The starting design is an antibody Fv modelled against a bacterial DUF386 domain-containing protein.

Target: MALAGMLDELIARVKDKKLLPGLQFLQALSPDFMAQKGPGFVGRFEIEEENLFALHQVYATSPESAARFEGHKKYIDLQYILGGEERILLTRLDELEPSVPYDEEKDIAFYKPKVWGEIILKAGMVAVFYPKDLHAPGLSTASGPSIVRKTVVKVRI

Starting design: VH: QVQLVESGGGLVQPGGSLRLSCAASGFTFSKYDMSWVRQAPGKGLEWVSAINSDGGSTYYADSVKGRFTISRDNSKNTLYLQMNSLRAEDTAVYYCARSNLGSDTFGVIGVWGQGTLVTVSS VL: QSALTQPASVSGSPGQSITISCTGTSSFDIDTYHLSWYQQHPGKAPKLMIYGVSFRLSGVSNRFSGSKSGNTASLTISGLQAGDEADYYCSSLDESERKLVFGTGTKVEIK

In silico complex, binder last:
């Protein structure tokens, strides 16, 4: 089930303790982390090898017409915004077939469901997506396009 | 379980050549950038060379450029450093190093070997 | 000479706090994405302690903290203990030259 909120508040109330090391990694990132990186940047940092790692990203948000729903099987996503803002569309996994087959190497499949809801993430906020929490990230808010600095921590199931 | 084991160090005369090897285990070698880092006795760490995960790009410190060649054999999980035209100032412990970042950078080292000593002396 | 300068040594008494500085030259801006700290005990390989300015790796005591102000990074060790006697190195990537740069190194001594 997707959860979202300010990072420190979510850490204080999280029930699933396996998320704590990843949330604490995010909490330790300095405010100017990636300040020298521009749109198109992609990076990776292994916290605990394949069991816990971070994907760092800088990009411009896209219009809703470019939305692409994705799901995972091996990892929980902790999606943290260091700067900018983005809209993430939500749906439920209700026996859906992927429109793009699951890729074992990338731990991803894509879907074409109807939109159920959305989350607006701003700097300092984190969203938690379990494997069955399909989401379409990276979208512009009503404020228009934004340059987003995001870290996604992958927590192995 | 992740392990890097260097070999091939030893005593060599100035002008000589030596080839270092690093055997990697416990991880998917072909996914990581690799580096050599050296440390002269009583001195600090000096980055020597790096190679990207597929071997397509190589990078060298100015002090070794033209004399040292880094390479890897992903089928054997082995990193190499060919050192030619050796000088006294190349005397150091040489560490095999695995990047902690993905294949797009070698800028942070997450795993170090225990090192192999190279002594360049008459 | 290295583009990242550290003091040659820093000393303190057990229980005190010390700070190790790491300053980039005028031609080298420290990249916060790559800024890291390594600890090396005598005869041992270095160990990554801090990533990305301030993140402590697993197993690293919370007595260690990293920060950055301007072009100077700092590693602070609070509650200094005998086991903290070691050499400490900062590092960052020179993006323009595609070279990994280590700081000059700091020996921490307990008096």
């Amino acid at each position: 089930m997707a959860l979202a909120g300010m990072l420190d508040e979510l850490i204080a109330r999280v029930k699933d303790k396996k998320l704590l090391p990843g949330l604490q990694f995010l909490q330790a990132l300095s405010p100017d982390f990636m300040a020298q990186k521009g749109p198109g940047f992609v990076g990776r940092f292994e916290i605990e090898e394949e069991n816990l790692f971070a994907l760092h990203q800088v990009y411009a948000t896209s219009p809703e017409s470019a939305a692409r729903f994705e799901g995972h099987k091996k990892y929980i996503d902790l999606q943290y915004i260091l700067g900018g803002e983005e809209r993430i569309l939500l749906t439920r996994l209700d026996e859906l077939e992927p429109s793009v087959p699951y890729d074992e190497e990338k731990d991803i499949a894509f879907y074409k469901p109807k939109v159920w809801g959305e989350i607006i993430l701003k700097a300092g906020m984190v969203a938690v997506f379990y494997p069955k929490d399909l989401h379409a990230p990276g979208l512009s808010t009503a404020s228009g396009p934004s340059i987003v600095r995001k870290t996604v921590v992958k927590v192995r199931i | 379980q992740v392990q890097l084991v260097e070999s091939g160090g030893g005593l060599v005369q100035p002008g000589g050549s030596l080839r270092l090897s690093c055997a990697a285990s416990g991880f998917t070698f072909s996914k990581y950038d690799m580096s050599w880092v050296r440390q002269a006795p009583g001195k600090g760490l000096e980055w020597v060379s790096a190679i990207n995960s597929d071997g397509g790009s190589t990078y060298y410190a100015d002090s070794v450029k033209g004399r040292f060649t880094i390479s890897r054999d992903n089928s054997k999980n082995t990193l190499y450093l060919q050192m030619n035209s050796l000088r006294a100032e190349d005397t150091a412990v040489y560490y095999c190093a695995r990047s902690n970042l993905g294949s797009d950078t070698f800028g942070v080292i997450g795993v170090w070997g225990q090192g192999t000593l190279v002594t360049v002396s008459s | 000479q290295s583009a990242l300068t550290q003091p040659a040594s820093v000393s303190g008494s057990p229980g005190q706090s010390i700070t190790i500085s790491c300053t980039g030259t005028s031609s080298f801006d420290i990249d916060t994405y790559h800024l890291s700290w390594y600890q090396q005990h005598p005869g041992k390989a270095p160990k990554l302690m801090i990533y990305g300015v301030s993140f402590r790796l697993s197993g690293v005591s919370n007595r260690f903290s990293g920060s950055k102000s301007g072009n100077t990074a700092s590693l602070t060790i609070s509650g200094l203990q005998a086991g903290d006697e070691a050499d400490y190195y900062c590092s960052s990537l020179d993006e323009s030259e595609r070279k990994l740069v280590f700081g000059t190194g700091t020996k921490v001594e307990i008096k």

H: and L: mark the antibody's heavy and light chains, each numbered sequentially; unprefixed residues are the target's. The light chain makes most of the contact, covering a patch around Phe25, Phe33 and Phe45 and forming salt bridges to Lys37. The heavy chain meets the strand carrying Phe45 and Glu46.

All structures and outcomes here are computed, not measured. Each mutant is compared with the parent, the best design so far.

## Mutant 1

Q: L:Tyr33 packs against Phe33, Lys37, Phe41 and His56, L:Tyr51 against Phe33 and Phe45, and L:Ser54 hydrogen-bonds to Ala28's backbone. What is predicted for L:tyrosine 33 to tryptophan, L:tyrosine 51 to aspartate and L:serine 54 to aspartate?

A: Greatly reduced binding, with no reliable pose. Placing a charge against phenylalanines is one plausible cost.

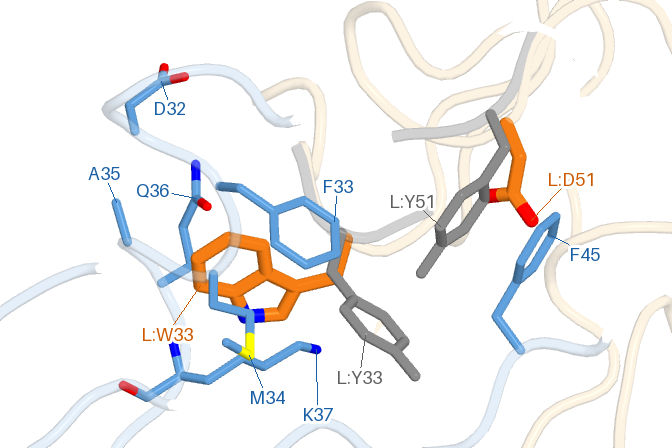
L:Tyr33 to tryptophan and L:Tyr51 to aspartate, overlaid on the parent's pose near Phe33 and Phe45, with old side chains gray, new ones orange and target residues blue. Each close-up shows one of several predicted models, with close polar atoms joined by dashes; some don't hold up in repeat predictions, and the text doesn't count them.

## Mutant 2

Q: H:Asn100 contacts Phe45 and hydrogen-bonds to Glu46's backbone; L:Val53 rests on Ser30. How do H:asparagine 100 to tyrosine and L:valine 53 to histidine affect the computed favourability of binding?

A: It falls steeply, and the placement becomes uncertain. Either ring may be too large for its site.

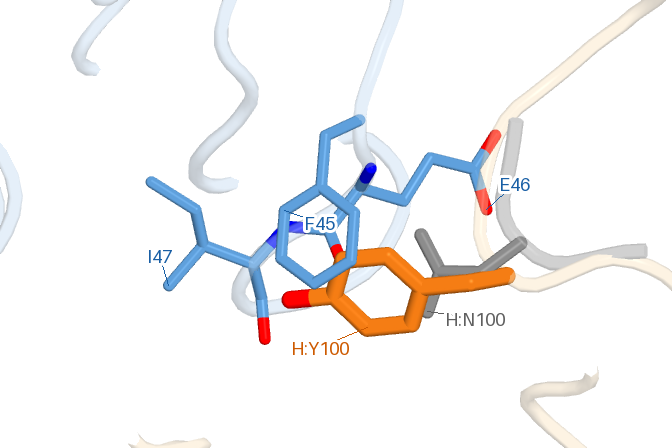
H:Asn100 to tyrosine, overlaid on the parent's pose beside Phe45 and Glu46.

## Mutant 3

Q: H:Tyr32 hydrogen-bonds to Glu46, H:Leu101 packs on Phe45, and L:Thr32 touches Phe33 while bonding to Gln36 and Asp32's backbone. Assume H:tyrosine 32 to asparagine, H:leucine 101 to threonine and L:threonine 32 to glutamine. Is binding predicted to drop?

A: No, it stays about level. H:Asn32 bonds to Glu46 and L:Gln32 to Asp32, perhaps sufficient substitutes, although H:Thr101 only grazes the target and some neighbouring contacts disappear. The parent stays.

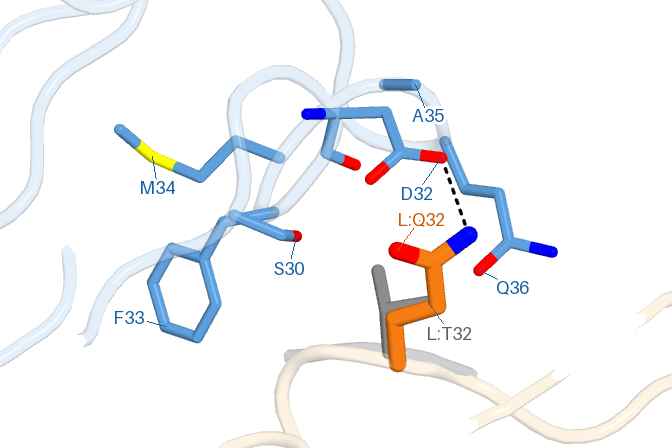
L:Thr32 to glutamine near Asp32, Phe33 and Gln36.

## Mutant 4

Q: H:Gly102 has no steady contact, L:Tyr51 lies against Phe33 and Phe45, and L:Gly52 brushes Ser30 and Phe33. How would you categorise H:glycine 102 to tyrosine, L:tyrosine 51 to arginine and L:glycine 52 to alanine?

A: Strongly affinity-reducing in the prediction, with no dependable pose. Arginine may suit the greasy patch poorly, and the glycines may permit necessary loop shapes.

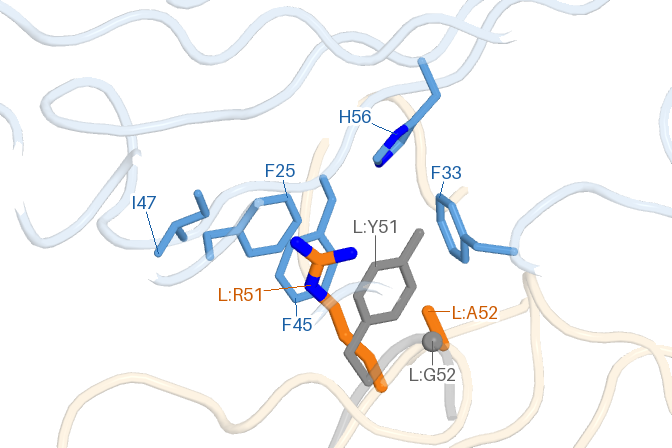
L:Tyr51 to arginine and L:Gly52 to alanine, overlaid on the parent's pose near Phe33 and Phe45.

## Mutant 5

Q: H:Arg98 just reaches Glu49, and H:Gly102 holds no lasting contact. What follows from H:arginine 98 to asparagine with H:glycine 102 to aspartate?

A: Much weaker predicted binding and an unresolved pose. These sparse contacts do not explain it; the CDR-H3 loop's shape may be disturbed.

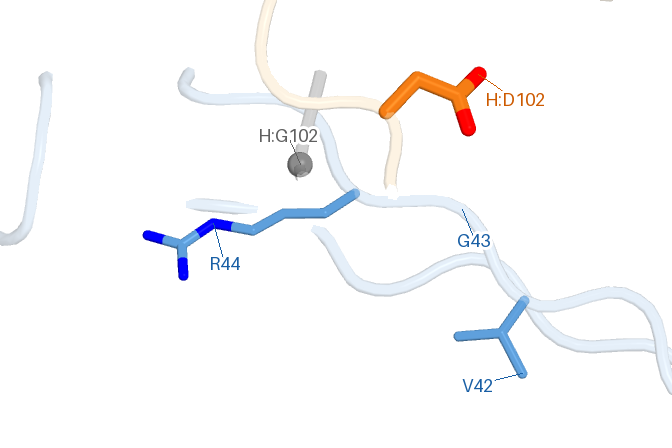
H:Gly102 to aspartate near Val42, Gly43 and Arg44.

## Mutant 6

Q: H:Val108 lacks steady contact, L:Asp31 forms a salt bridge with Lys37, and L:Gly52 skims Ser30 and Phe33. How does binding respond to H:valine 108 to threonine, L:aspartate 31 to asparagine and L:glycine 52 to leucine?

A: Its computed favourability drops sharply, leaving no trustworthy pose. Asparagine cannot supply the charge, and leucine may crowd the interface.

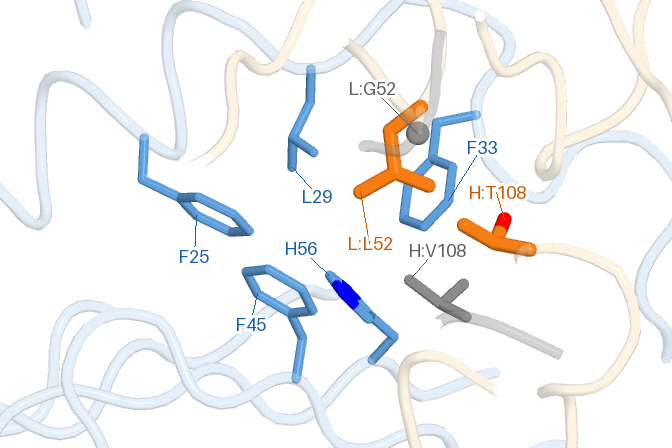
L:Gly52 to leucine and H:Val108 to threonine, with Phe25, Phe33 and Phe45.

## Mutant 7

Q: L:Thr32 bonds to Asp32 and Gln36, L:Tyr33 sits among Phe33, Lys37, Phe41 and His56, and L:Ser54 bonds to Ala28. With L:threonine 32 to valine, L:tyrosine 33 to arginine and L:serine 54 to aspartate, is binding predicted to drop?

A: Yes, heavily, and no convincing pose emerges. Valine lacks threonine's hydroxyl, and arginine may repel Lys37.

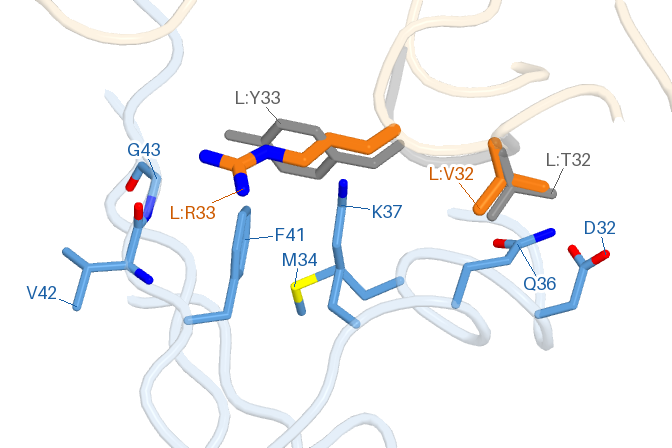
L:Tyr33 to arginine and L:Thr32 to valine, overlaid on the parent's pose near Gln36, Lys37 and Phe41.

## Mutant 8

Q: H:Val108 has no regular partner, L:Ile30's backbone bonds to Gln36, and L:Tyr33 fills the site by Phe41 and His56. Where do H:valine 108 to threonine, L:isoleucine 30 to leucine and L:tyrosine 33 to leucine belong?

A: With the predicted affinity-reducing changes. L:Leu33 packs on Phe33, Met34, Lys37 and Phe41 but misses His56, and H:Thr108 brushes Phe45. Both L:Leu30 and L:Thr32 lose their bonds to Gln36, suggesting a looser CDR-L1.

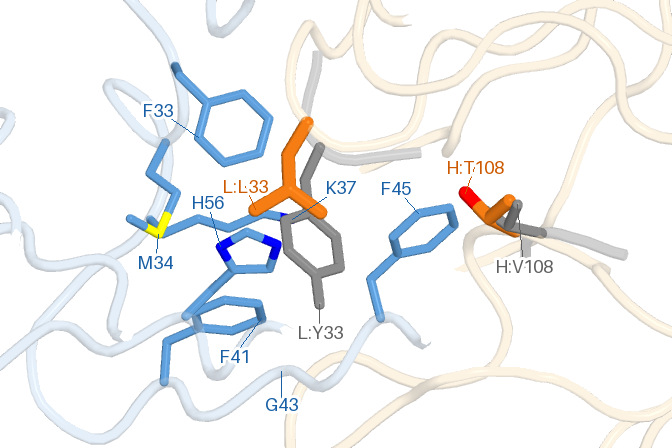
L:Tyr33 to leucine and H:Val108 to threonine, with Phe33, Phe41, Phe45 and His56.

## Mutant 9

Q: L:Thr32 bonds to Asp32 and Gln36, while L:Tyr51 contacts Phe33 and Phe45. What is expected of L:threonine 32 to tryptophan with L:tyrosine 51 to phenylalanine?

A: Far weaker binding, without a settled pose. Tryptophan's bulk or the loss of either hydroxyl could be responsible.

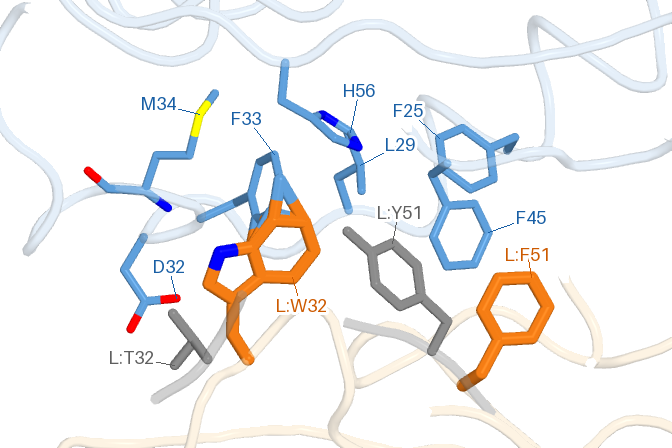
L:Thr32 to tryptophan and L:Tyr51 to phenylalanine near Asp32, Phe33 and Phe45.

## Mutant 10

Q: H:Asn100 bonds to Glu46's backbone, and L:Tyr33 nestles against Phe33, Lys37, Phe41 and His56. How do H:asparagine 100 to aspartate and L:tyrosine 33 to phenylalanine affect predicted binding?

A: It becomes far less favourable, and the pose is doubtful. Despite similar shapes, both changes remove a hydrogen-bond donor, and aspartate may repel Glu46.

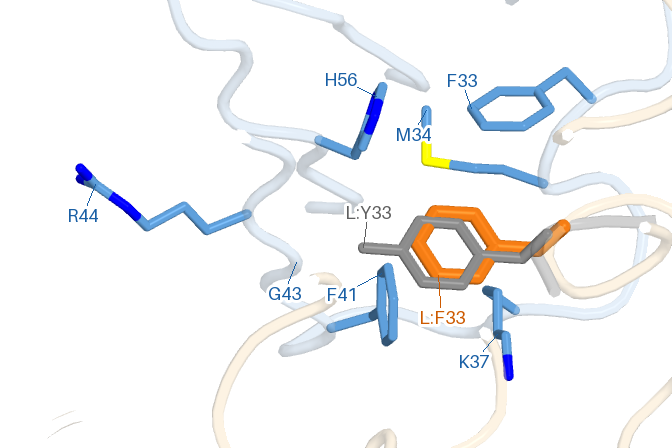
L:Tyr33 to phenylalanine among Phe33, Lys37, Phe41 and His56.

## Mutant 11

Q: H:Tyr32 bonds to Glu46, L:Tyr51 spans Phe33 and Phe45, and L:Phe55 packs on Phe25, Ala28 and Phe45. Given H:tyrosine 32 to lysine, L:tyrosine 51 to valine and L:phenylalanine 55 to aspartate, should binding drop?

A: Yes, it is predicted to. H:Lys32 gains a salt bridge to Glu46, but L:Val51 loses Phe33 and L:Asp55 trades Phe45 for Leu29. Lost aromatic packing probably outweighs the new charge pair.

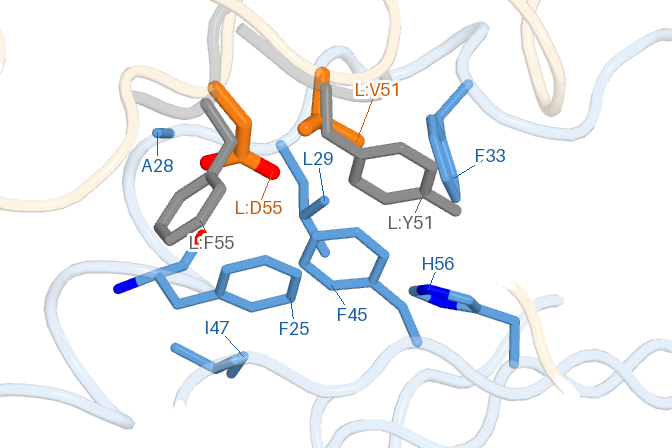
L:Phe55 to aspartate and L:Tyr51 to valine near Phe25, Phe33 and Phe45.

## Mutant 12

Q: L:His34 grazes Lys37, and L:Phe55 covers Phe25, Ala28 and Phe45. How would you classify L:histidine 34 to glutamate with L:phenylalanine 55 to isoleucine?

A: Affinity-reducing, by prediction. L:Glu34 pairs with Lys37, while L:Ile55 touches Phe25, Leu29 and Phe33, leaving Phe45 to L:Leu57. Again, a salt bridge seemingly cannot compensate for a missing ring.

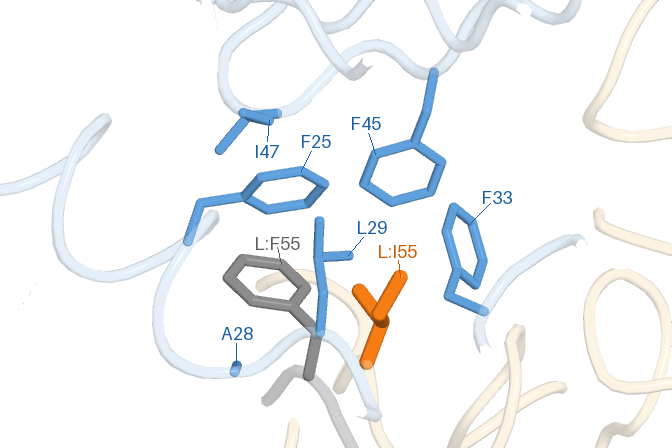
L:Phe55 to isoleucine near Phe25, Leu29, Phe33 and Phe45.

## Mutant 13

Q: H:Gly110 makes no steady contact, and L:Phe55 lies on Phe25, Ala28 and Phe45. What results from H:glycine 110 to glutamine with L:phenylalanine 55 to tyrosine?

A: Enhanced predicted binding, so this becomes the parent. L:Tyr55 keeps the same partners and H:Gln110 brushes Glu46. H:Leu101 shifts from Phe45 to Glu46, and H:Ser103 bonds to Val42's backbone. Retaining the ring while CDR-H3 resettles may help, though neither change is tested alone.

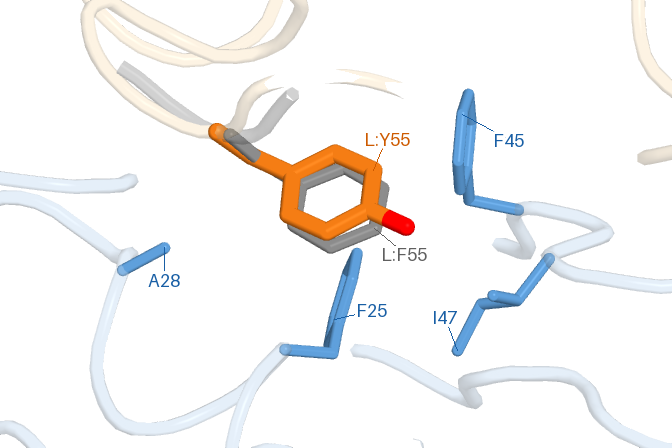
L:Phe55 to tyrosine against Phe25, Ala28 and Phe45.

## Mutant 14

Q: L:Thr32 now bonds to Gln36 and the backbones of Asp32, Met34 and Ala35; L:Ser54 bonds to those of Ala28 and Ser30. How do L:threonine 32 to glycine and L:serine 54 to isoleucine affect binding?

A: Its computed favourability plunges. L:Gly32 merely skims Phe33, and L:Ile54 packs on Ala28 and Ser30 without bonding. The lost hydrogen bonds probably outweigh gains elsewhere, such as L:His34 bonding to Lys37.

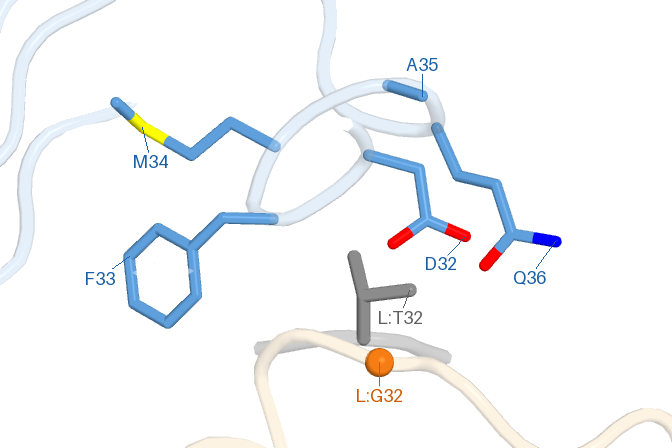
L:Thr32 to glycine beside the stretch from Asp32 to Gln36.

## Mutant 15

Q: H:Leu101 packs on Arg44 and Glu46, H:Ser103 bonds to Val42, and L:Thr32 grips the loop from Asp32 to Gln36. Assume H:leucine 101 to threonine, H:serine 103 to threonine and L:threonine 32 to aspartate. Is binding predicted to drop?

A: No, it rises, and these changes are kept. Both new threonines make little or no contact. L:Asp32 bonds to Ser30 and packs on Phe33 and Asp32, despite sharing the latter's charge. L:Tyr33 exchanges a bond to Arg44's backbone for a backbone-to-backbone bond with Phe33, and L:His34 bonds to Lys37. A better-seated CDR-L1 is plausible, but no single change can be credited.

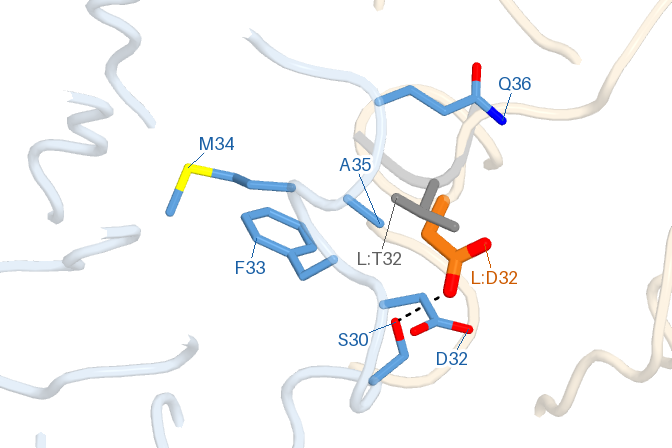
L:Thr32 to aspartate near Ser30, Asp32 and Phe33.

## The final design

Mutant 15 is the best overall, predicted to bind far better than the start, with a confidently modelled interface. It carries H:Thr101, H:Thr103, H:Gln110, L:Asp32 and L:Tyr55.

Final design: VH: QVQLVESGGGLVQPGGSLRLSCAASGFTFSKYDMSWVRQAPGKGLEWVSAINSDGGSTYYADSVKGRFTISRDNSKNTLYLQMNSLRAEDTAVYYCARSNTGTDTFGVIQVWGQGTLVTVSS VL: QSALTQPASVSGSPGQSITISCTGTSSFDIDDYHLSWYQQHPGKAPKLMIYGVSYRLSGVSNRFSGSKSGNTASLTISGLQAGDEADYYCSSLDESERKLVFGTGTKVEIK

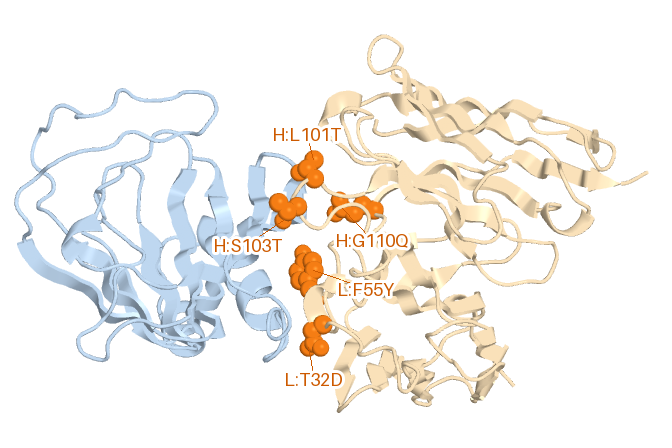
The final complex, target pale blue and binder pale orange, with changed side chains as orange spheres.

## What this target wants

The predictions favour an aromatic core: L:Tyr33 against Phe33, Phe41 and His56, L:Tyr51 against Phe33 and Phe45, and a ring at L:55 over Phe25, Ala28 and Phe45.

Around it they favour polar partners: L:Asp31 and L:Glu95 for Lys37, L:Ser54 for the backbone of Ala28 and Ser30, H:Tyr32 for Glu46, and H:Asn100 beside Phe45. L:32 accommodates threonine, glutamine or aspartate, all able to hydrogen-bond.

They disfavour giving up core rings, even alongside new salt bridges, putting glycine or hydrophobic residues at L:32, and replacing L:Gly52 or H:Gly102. Every mutant combines changes, so each preference remains an inference.